# Variants of a minibinder against RelE

The target was the bacterial mRNA interferase RelE, and the binder was a miniprotein of 82 residues. All structures and effects on binding described here were computed, and none was tested by experiment.

Target sequence: MSGKKSGSEGVYTLKFLGKALQDLKKIDFPFQKIIKEKLLILAENPDILKNNITRLSGTDEDYFRLRVGNYRVVFEKKDEQLLILVIRIGHRREVYR

Starting design: QPGANMELAYVLLAMIEFAIRSGRRIPKEDARQAIREVAEQERKGEPVIFTLTINAPLDGDYPKTKEEADELLRELREIIEQ

Folding the sequences together gives this model.
């Protein structure tokens, strides 16, 4: 039960833009729960979800898209800070507004 | 943009509750600070941004019992409503 671990075990802090929270609020509750669960897993160990993650633009930023059923989560992953920034959440047909 | 969402602090509260109920270790003061920041930003009409820590050390200051979790969640709601 006891034991401290450094922040290096792939556990990330989640950071949210308010627009992403607004996006999440608009989604029907059953799918909100699924998305929330995946966000927690993403922060704990993104490799578990790697088959559902696509890198966006490969040059300047660590921007990614996570597939959750018919929904997509756009996030930035900042490995040096162990930080995942959730930018937008939307239905695959909405293409980010 | 669509109209402002004045209820984002409650969305954060629901996220914190979901994380706690699913077994994550959220430091109590981090939760309080995140809620304070979002509530203040939302009241001022400022852009909302916050950080949520879900991985407190096992010996850290996170709710360890249902009673402690319930008390923290009540405190967070009071912060929003004050």
């Amino acid at each position: 039960m006891s034991g401290k671990k450094s922040g290096s075990e792939g556990v990330y802090t989640l950071k949210f833009l308010g627009k992403a929270l607004q996006d999440l609020k608009k989604i029907d509750f059953p799918f909100q729960k699924i998305i929330k669960e995946k966000l927690l897993i993403l922060a704990e160990n993104p490799d578990i979800l790697k088959n559902n993650i696509t890198r966006l633009s490969g040059t300047d930023e660590d921007y990614f898209r996570l597939r959750v059923g018919n929904y997509r989560v756009v996030f930035e992953k900042k490995d040096e800070q162990l930080l995942i920034l959730v930018i937008r959440i939307g239905h695959r047909r909405e293409v980010y507004r | 943009q669509p109209g402002a969402n004045m209820e984002l602090a409650y969305v954060l509260l629901a996220m914190i509750e979901f994380a706690i109920r699913s077994g994550r270790r959220i430091p109590k003061e981090d939760a309080r600070q995140a809620i304070r920041e979002v509530a203040e930003q939302e009241r001022k009409g400022e852009p909302v941004i916050f950080t949520l820590t879900i991985n407190a050390p096992l010996d850290g200051d996170y709710p360890k019992t249902k009673e402690e979790a319930d008390e923290l969640l009540r405190e967070l709601r009071e912060i929003i409503e004050q």

In the starting model, the binder's first strand ran alongside a target strand. Binder Leu52, Phe50 and the loop residue Val48 formed backbone hydrogen bonds with target Leu14, Phe16 and Gly18, respectively. The binder's first helix lay across the target's helices, with Leu8 and Val11 against target Leu21, Met15 against target Phe16, and Phe18 and Ala19 against target Leu40. Just beyond that helix, binder Arg24 formed a salt bridge with target Glu44.

## Step 1: Ala19 and Leu58

With phenylalanine in place of Ala19 and isoleucine in place of Leu58, predicted binding went sharply downward. The new ring touched target Leu40, as alanine had, but binder Phe18 lost that residue, while Met15 and Leu8 lost target Lys36 and Gly18. Position 58 had no steady target contact in either form. Crowding at position 19 seemed the likelier cause, though the mutations were not separated.

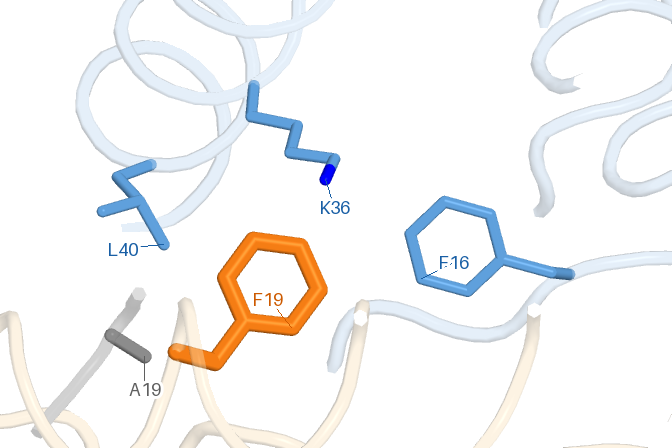
Phenylalanine (orange) in place of Ala19 (gray), with target Phe16, Lys36 and Leu40 in blue. In every panel, a dashed line is a polar contact in that particular model; the description keeps to bonds found in a majority of the models.

## Step 2: Arg24

Glutamate in place of Arg24 was predicted to destabilize the complex severely. Arginine had rested on target Leu40 and paired with Glu44. The variant could not be placed reliably, so its contacts were unknown, but an acid here would presumably have turned that attraction into repulsion.

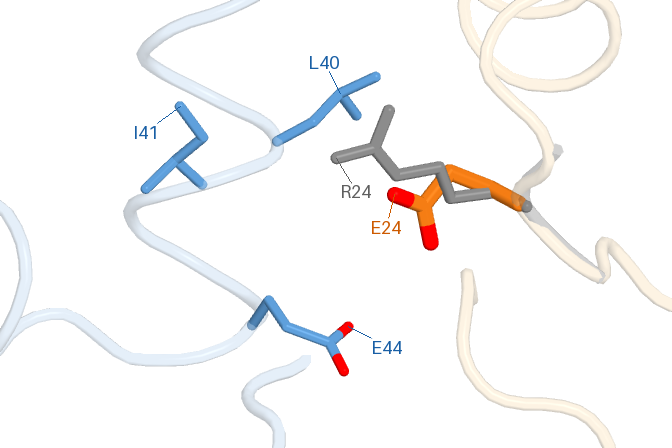
Glutamate in place of Arg24, with target Leu40, Ile41 and Glu44.

## Step 3: Ser22

With tyrosine in place of Ser22, recognition of the target was expected to deteriorate. This serine in the first helix had only grazed target Leu40. Tyrosine lay against both Glu37 and Leu40, but binder Ile54 lost target Glu44, suggesting that the ring gained its contacts at the expense of the surrounding fit.

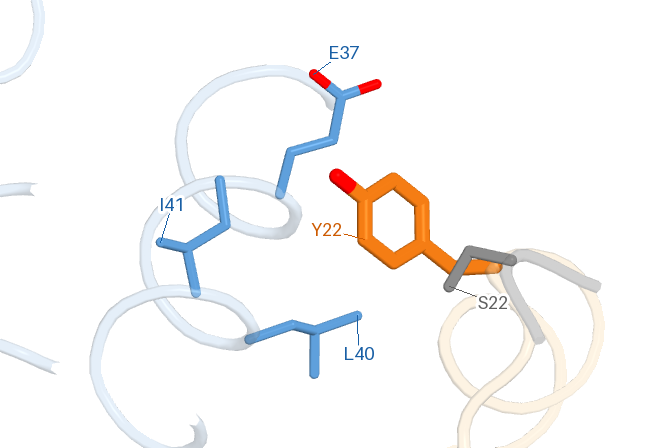
Tyrosine in place of Ser22, with target Glu37, Leu40 and Ile41.

## Step 4: Phe18 and Ile54

Serine in place of Phe18, with phenylalanine in place of Ile54, greatly weakened predicted binding. Phe18 had spanned target Lys33, Lys36, Glu37 and Leu40, while Ile54 had reached target Leu40 and Glu44 from a loop. No dependable arrangement emerged for the variant. Losing the broad ring at position 18 was a plausible cause, but added bulk at 54 could have contributed.

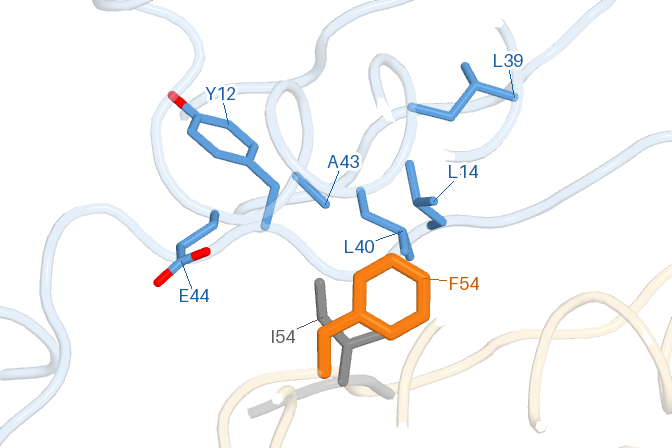
Phenylalanine in place of Ile54, with target Tyr12, Leu14, Leu39, Leu40, Ala43 and Glu44.

## Step 5: Ala19

Leucine in place of Ala19 sent predicted binding steeply downward. Alanine had sat against target Leu40, whereas the leucine variant found no convincing position on the target. Together with step 1, this suggested room for a methyl group but little more, however hydrophobic the replacement.

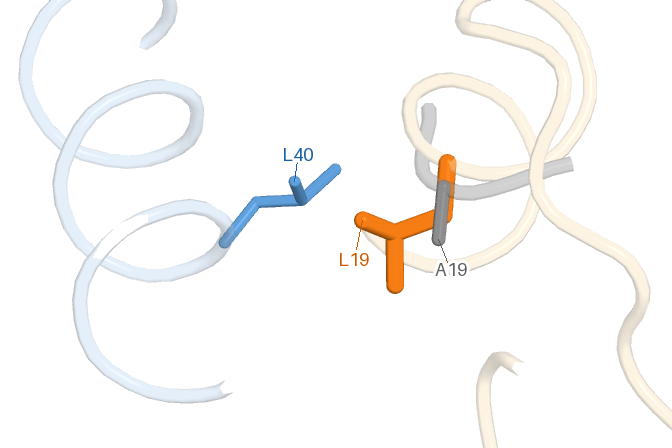
Leucine in place of Ala19, with target Leu40.

## Step 6: Asn5 and Val11

Lysine in place of Asn5 and isoleucine in place of Val11 destabilized the modeled complex. Isoleucine kept valine's contacts with target Leu21 and Lys25, and loop position 5 still had no steady partner. Binder Leu8 lost target Gly18, perhaps through a small shift of the helix, which either mutation could have caused.

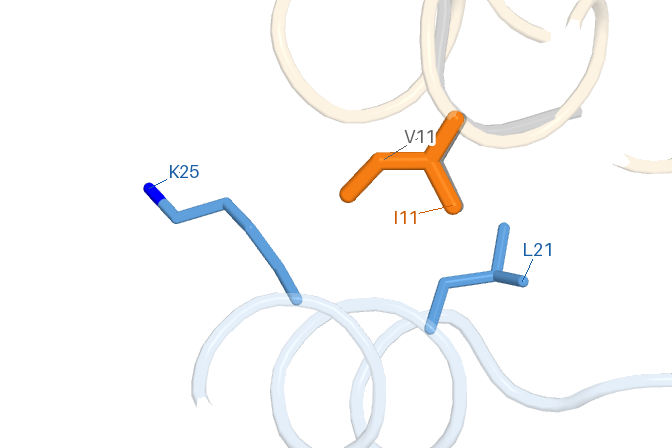
Isoleucine in place of Val11, with target Leu21 and Lys25.

## Step 7: Gly3 and Val11

With proline in place of Gly3 and threonine in place of Val11, recognition was predicted to continue much as before. Loop position 3 made no lasting contact either way. Threonine, similar to valine in shape but more polar, only brushed target Leu21 and Lys25, and binder Met15 exchanged target Phe16 for Leu40. The starting design remained the running best.

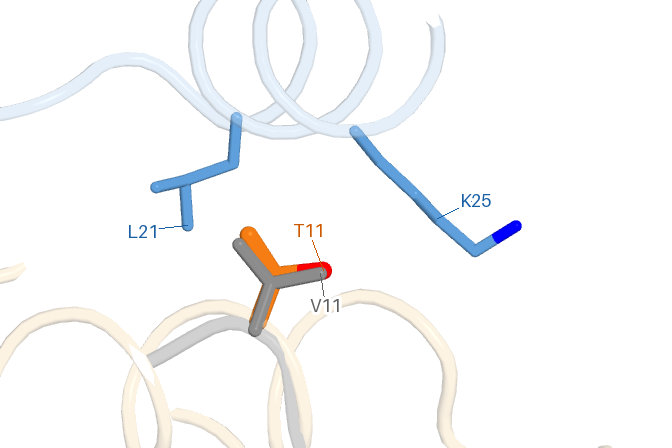
Threonine in place of Val11, with target Leu21 and Lys25.

## Step 8: Ala14

Aspartate in place of Ala14 strengthened predicted binding. From the first helix, both side chains made only glancing contact with target Lys36. No salt bridge appeared, though a negative charge near that lysine may have supplied longer-range attraction. This variant became the running best.

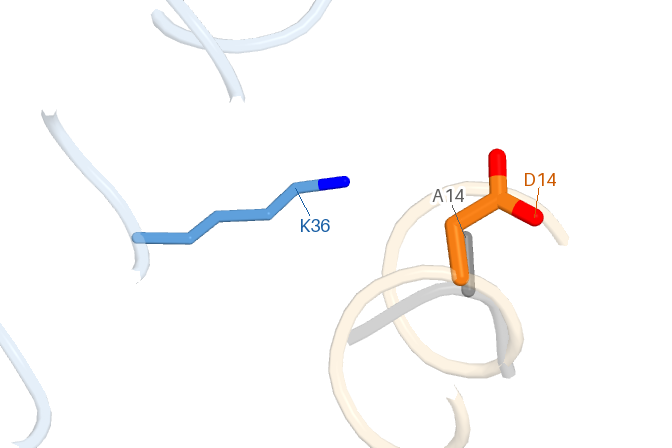
Aspartate in place of Ala14, with target Lys36.

## Step 9: Ile49

For tryptophan in place of Ile49, the direction of predicted binding was strongly downward. Isoleucine had reached from the binder's strand to target Lys15 and Leu17. Tryptophan kept only Leu17, and binder Leu8 lost target Gly18. A compact, beta-branched side chain probably suited the paired strands better than a bulky indole.

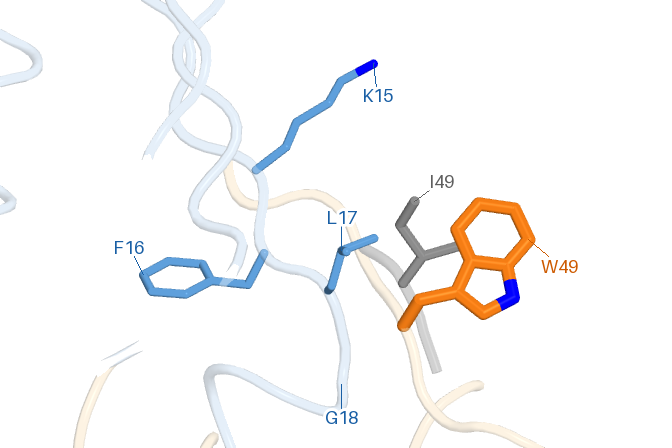
Tryptophan in place of Ile49, with target Lys15, Phe16, Leu17 and Gly18.

## Step 10: Leu58

Lysine in place of Leu58 left the computed stability of the complex essentially unchanged. Neither residue engaged the target consistently from this loop, which probably explained the tolerance for a charge. The mutation was not kept.

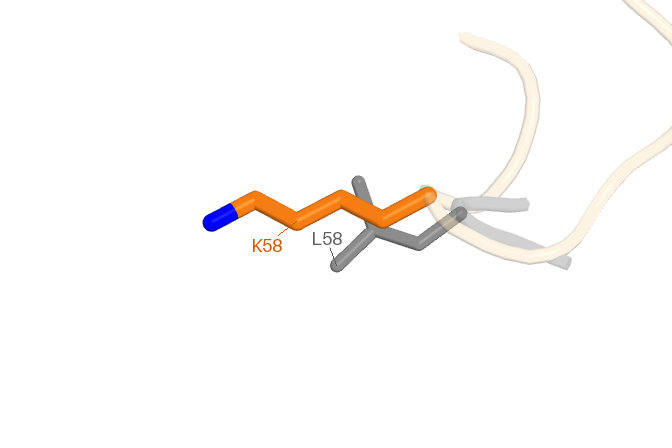
Lysine in place of Leu58, with no target residue close enough to draw.

## Step 11: Ile26

With valine in place of Ile26, recognition was predicted to improve. This loop position had no steady target contact before or after. Elsewhere, binder Leu52 settled against target Leu14, while Val48 lost its packing against target Gly18. The smaller side chain may have adjusted how the binder sat, but the contacts offered no direct explanation. Val26 joined Asp14 in the running best.

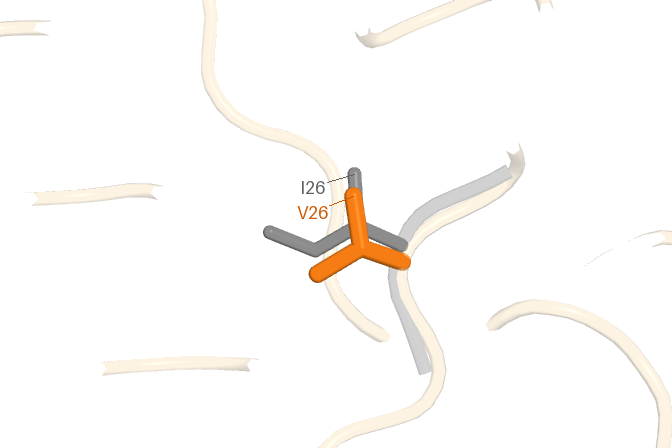
Valine in place of Ile26, with no target residue near enough to show.

## Step 12: Thr51

The predicted consequence of glutamine in place of Thr51 was weaker binding. Threonine had touched target Lys15, and glutamine reached Thr13 as well. Binder Val48 regained its packing with target Gly18, but Leu52 and Ile54 lost theirs with target Leu14 and Val11. Threonine's preference for strands may have helped seat this edge.

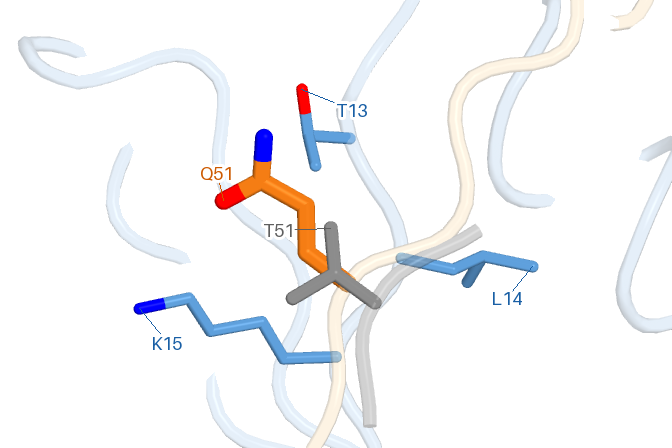
Glutamine in place of Thr51, with target Thr13, Leu14 and Lys15.

## Step 13: Leu12 and Val48

Alanine in place of Leu12, with lysine in place of Val48, moved predicted binding upward. Helix position 12 made no steady target contact in either form, and lysine kept valine's backbone hydrogen bond to target Gly18. The contacts did not explain the gain, and neither mutation could be credited alone. Both entered the running best.

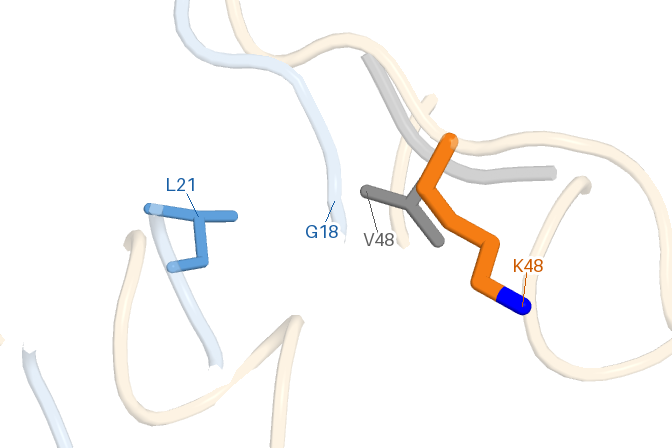
Lysine in place of Val48, with target Gly18 and Leu21.

## Step 14: Ala39

Valine in place of Ala39 left the modeled complex about as stable as before. The position lay in the binder's second helix, where neither side chain made lasting contact with the target. Alanine was retained.

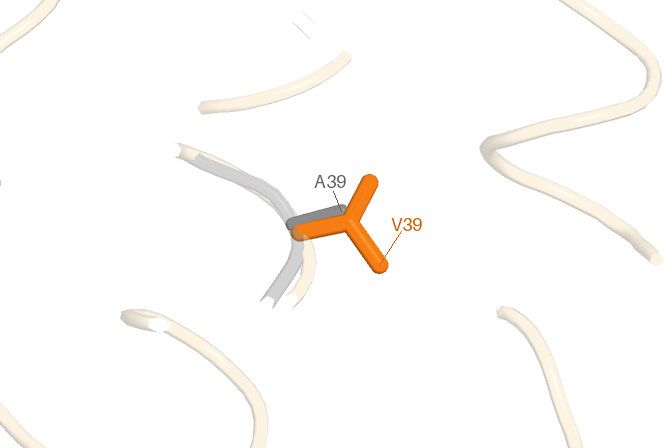
Valine in place of Ala39, with no target residue within drawing range.

## Step 15: Leu8

With tyrosine in place of Leu8, recognition was expected to remain about the same. Tyrosine preserved leucine's contacts with target Gly18, Leu21 and Gln22 and added a hydrogen bond to Gln22. That bond may merely have replaced bonds to water. The running best kept leucine.

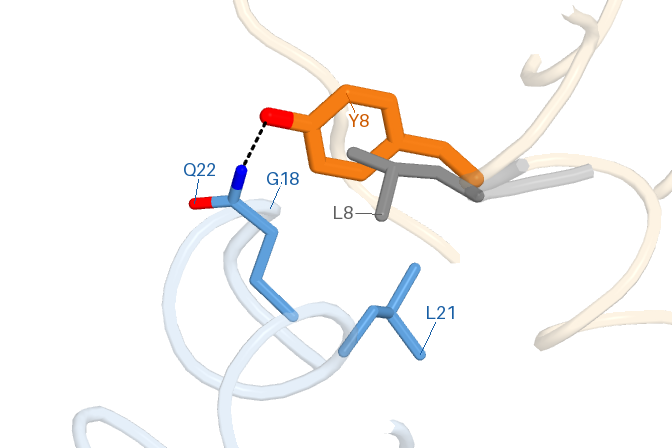
Tyrosine in place of Leu8, with target Gly18, Leu21 and Gln22.

## Step 16: Val11 and Met15

Aspartate in place of Val11 and phenylalanine in place of Met15 preserved predicted binding. Aspartate gave up target Leu21 and formed a salt bridge with target Lys25, which binder Glu7 no longer touched. Phenylalanine kept methionine's contacts with target Phe16, Lys36 and Leu40 and added target Leu24 and Leu39. Gains and losses may have canceled, and neither mutation was carried forward.

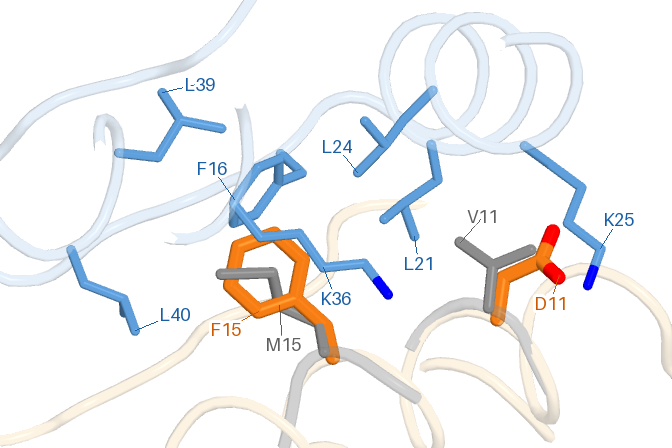
Phenylalanine in place of Met15 and aspartate in place of Val11, with target Phe16, Leu21, Leu24, Lys25, Lys36, Leu39 and Leu40.

## Step 17: Arg24

Lysine in place of Arg24 moved predicted binding in no clear direction. In the running best, arginine paired with both target Glu37 and Glu44. Lysine kept the Glu44 bridge and the contact with target Leu40. Read alongside step 2, this suggested that a positive charge mattered more than the extra bridge. Arginine stayed.

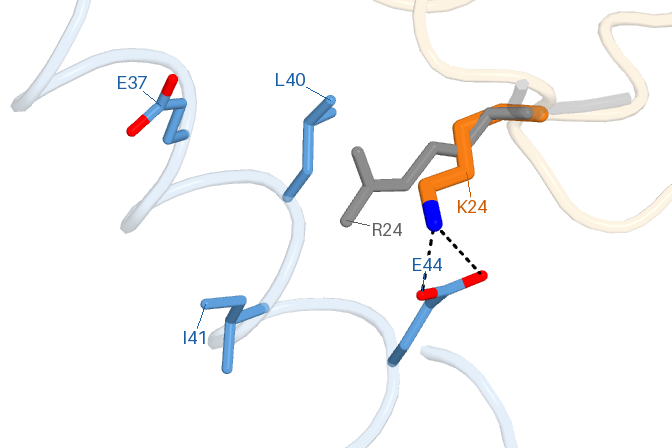
Lysine in place of Arg24, with target Glu37, Leu40, Ile41 and Glu44.

## Step 18: Ile54

Tyrosine in place of Ile54 left the predicted stability of the complex about level. It retained target Leu40 and Glu44, traded target Val11 for Leu14, and hydrogen-bonded to the Leu40 backbone. Binder Arg24 and Leu52 lost packing against target Glu44 and Leu14, so the ring seemed mainly to redistribute contacts. It was not adopted.

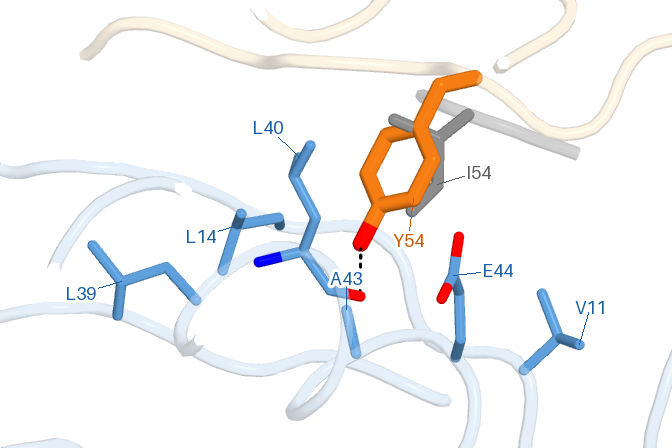
Tyrosine in place of Ile54, with target Val11, Leu14, Leu39, Leu40, Ala43 and Glu44.

## Step 19: Leu8

With isoleucine in place of Leu8, recognition was predicted to continue largely unaltered. Isoleucine held target Leu21 and Gln22 but lost Gly18, suggesting that the same loss did not by itself explain steps 1, 6 and 9. Leucine was retained.

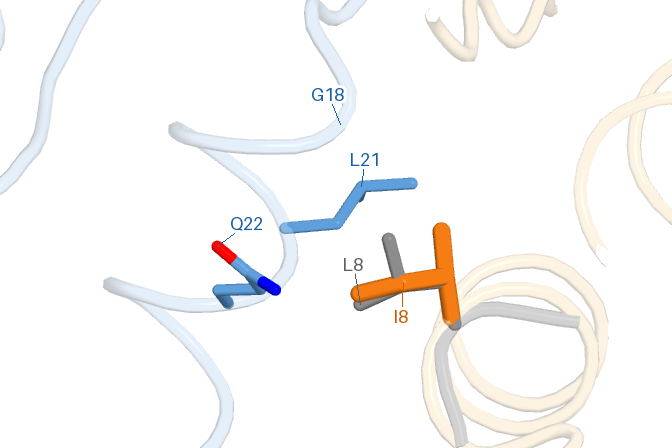
Isoleucine in place of Leu8, with target Gly18, Leu21 and Gln22.

## The final design

The best design overall was that of step 13, which carried Ala12, Asp14, Val26 and Lys48. Its predicted binding was far better than that of the start, and its interface was modeled with confidence.

Final sequence: QPGANMELAYVALDMIEFAIRSGRRVPKEDARQAIREVAEQERKGEPKIFTLTINAPLDGDYPKTKEEADELLRELREIIEQ

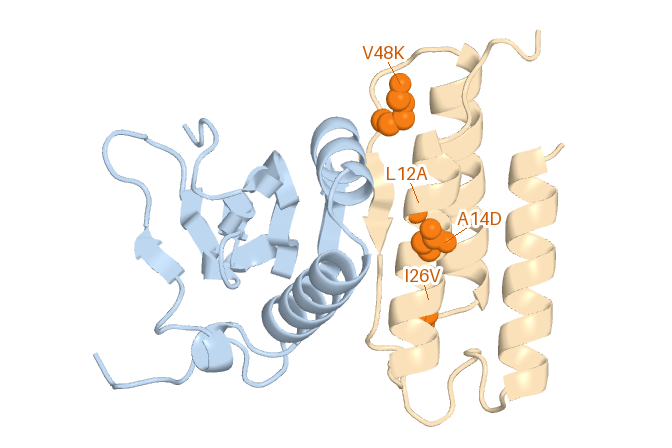
The final complex, with the target pale blue, the binder pale orange and the side chains that differ from the start as orange spheres.

## What RelE wants from a binder

The predictions favored backbone pairing from binder positions 48, 50 and 52 to target Gly18, Phe16 and Leu14. Between them, beta-branched Ile49 and Thr51 did better than tryptophan and glutamine, respectively.

Around target Leu40, the favored binder had an aromatic ring at 18, small residues at 19 and 22, a hydrophobic side chain at 15, and isoleucine or tyrosine at 54. It also matched the target's charges, with arginine or lysine at 24 facing target Glu44 and aspartate at 14 near target Lys36. Binder position 8 accepted leucine, isoleucine or tyrosine, while 11 was varied only alongside other mutations. Val26 and the pair Ala12 and Lys48 were preferred for reasons the contacts left unclear.

The predictions argued against bulk at 19, 22 or 49, an acid at 24, and the combinations of Ser18 with Phe54 and Lys5 with Ile11. Extra contacts or hydrogen bonds alone did not guarantee stronger predicted binding.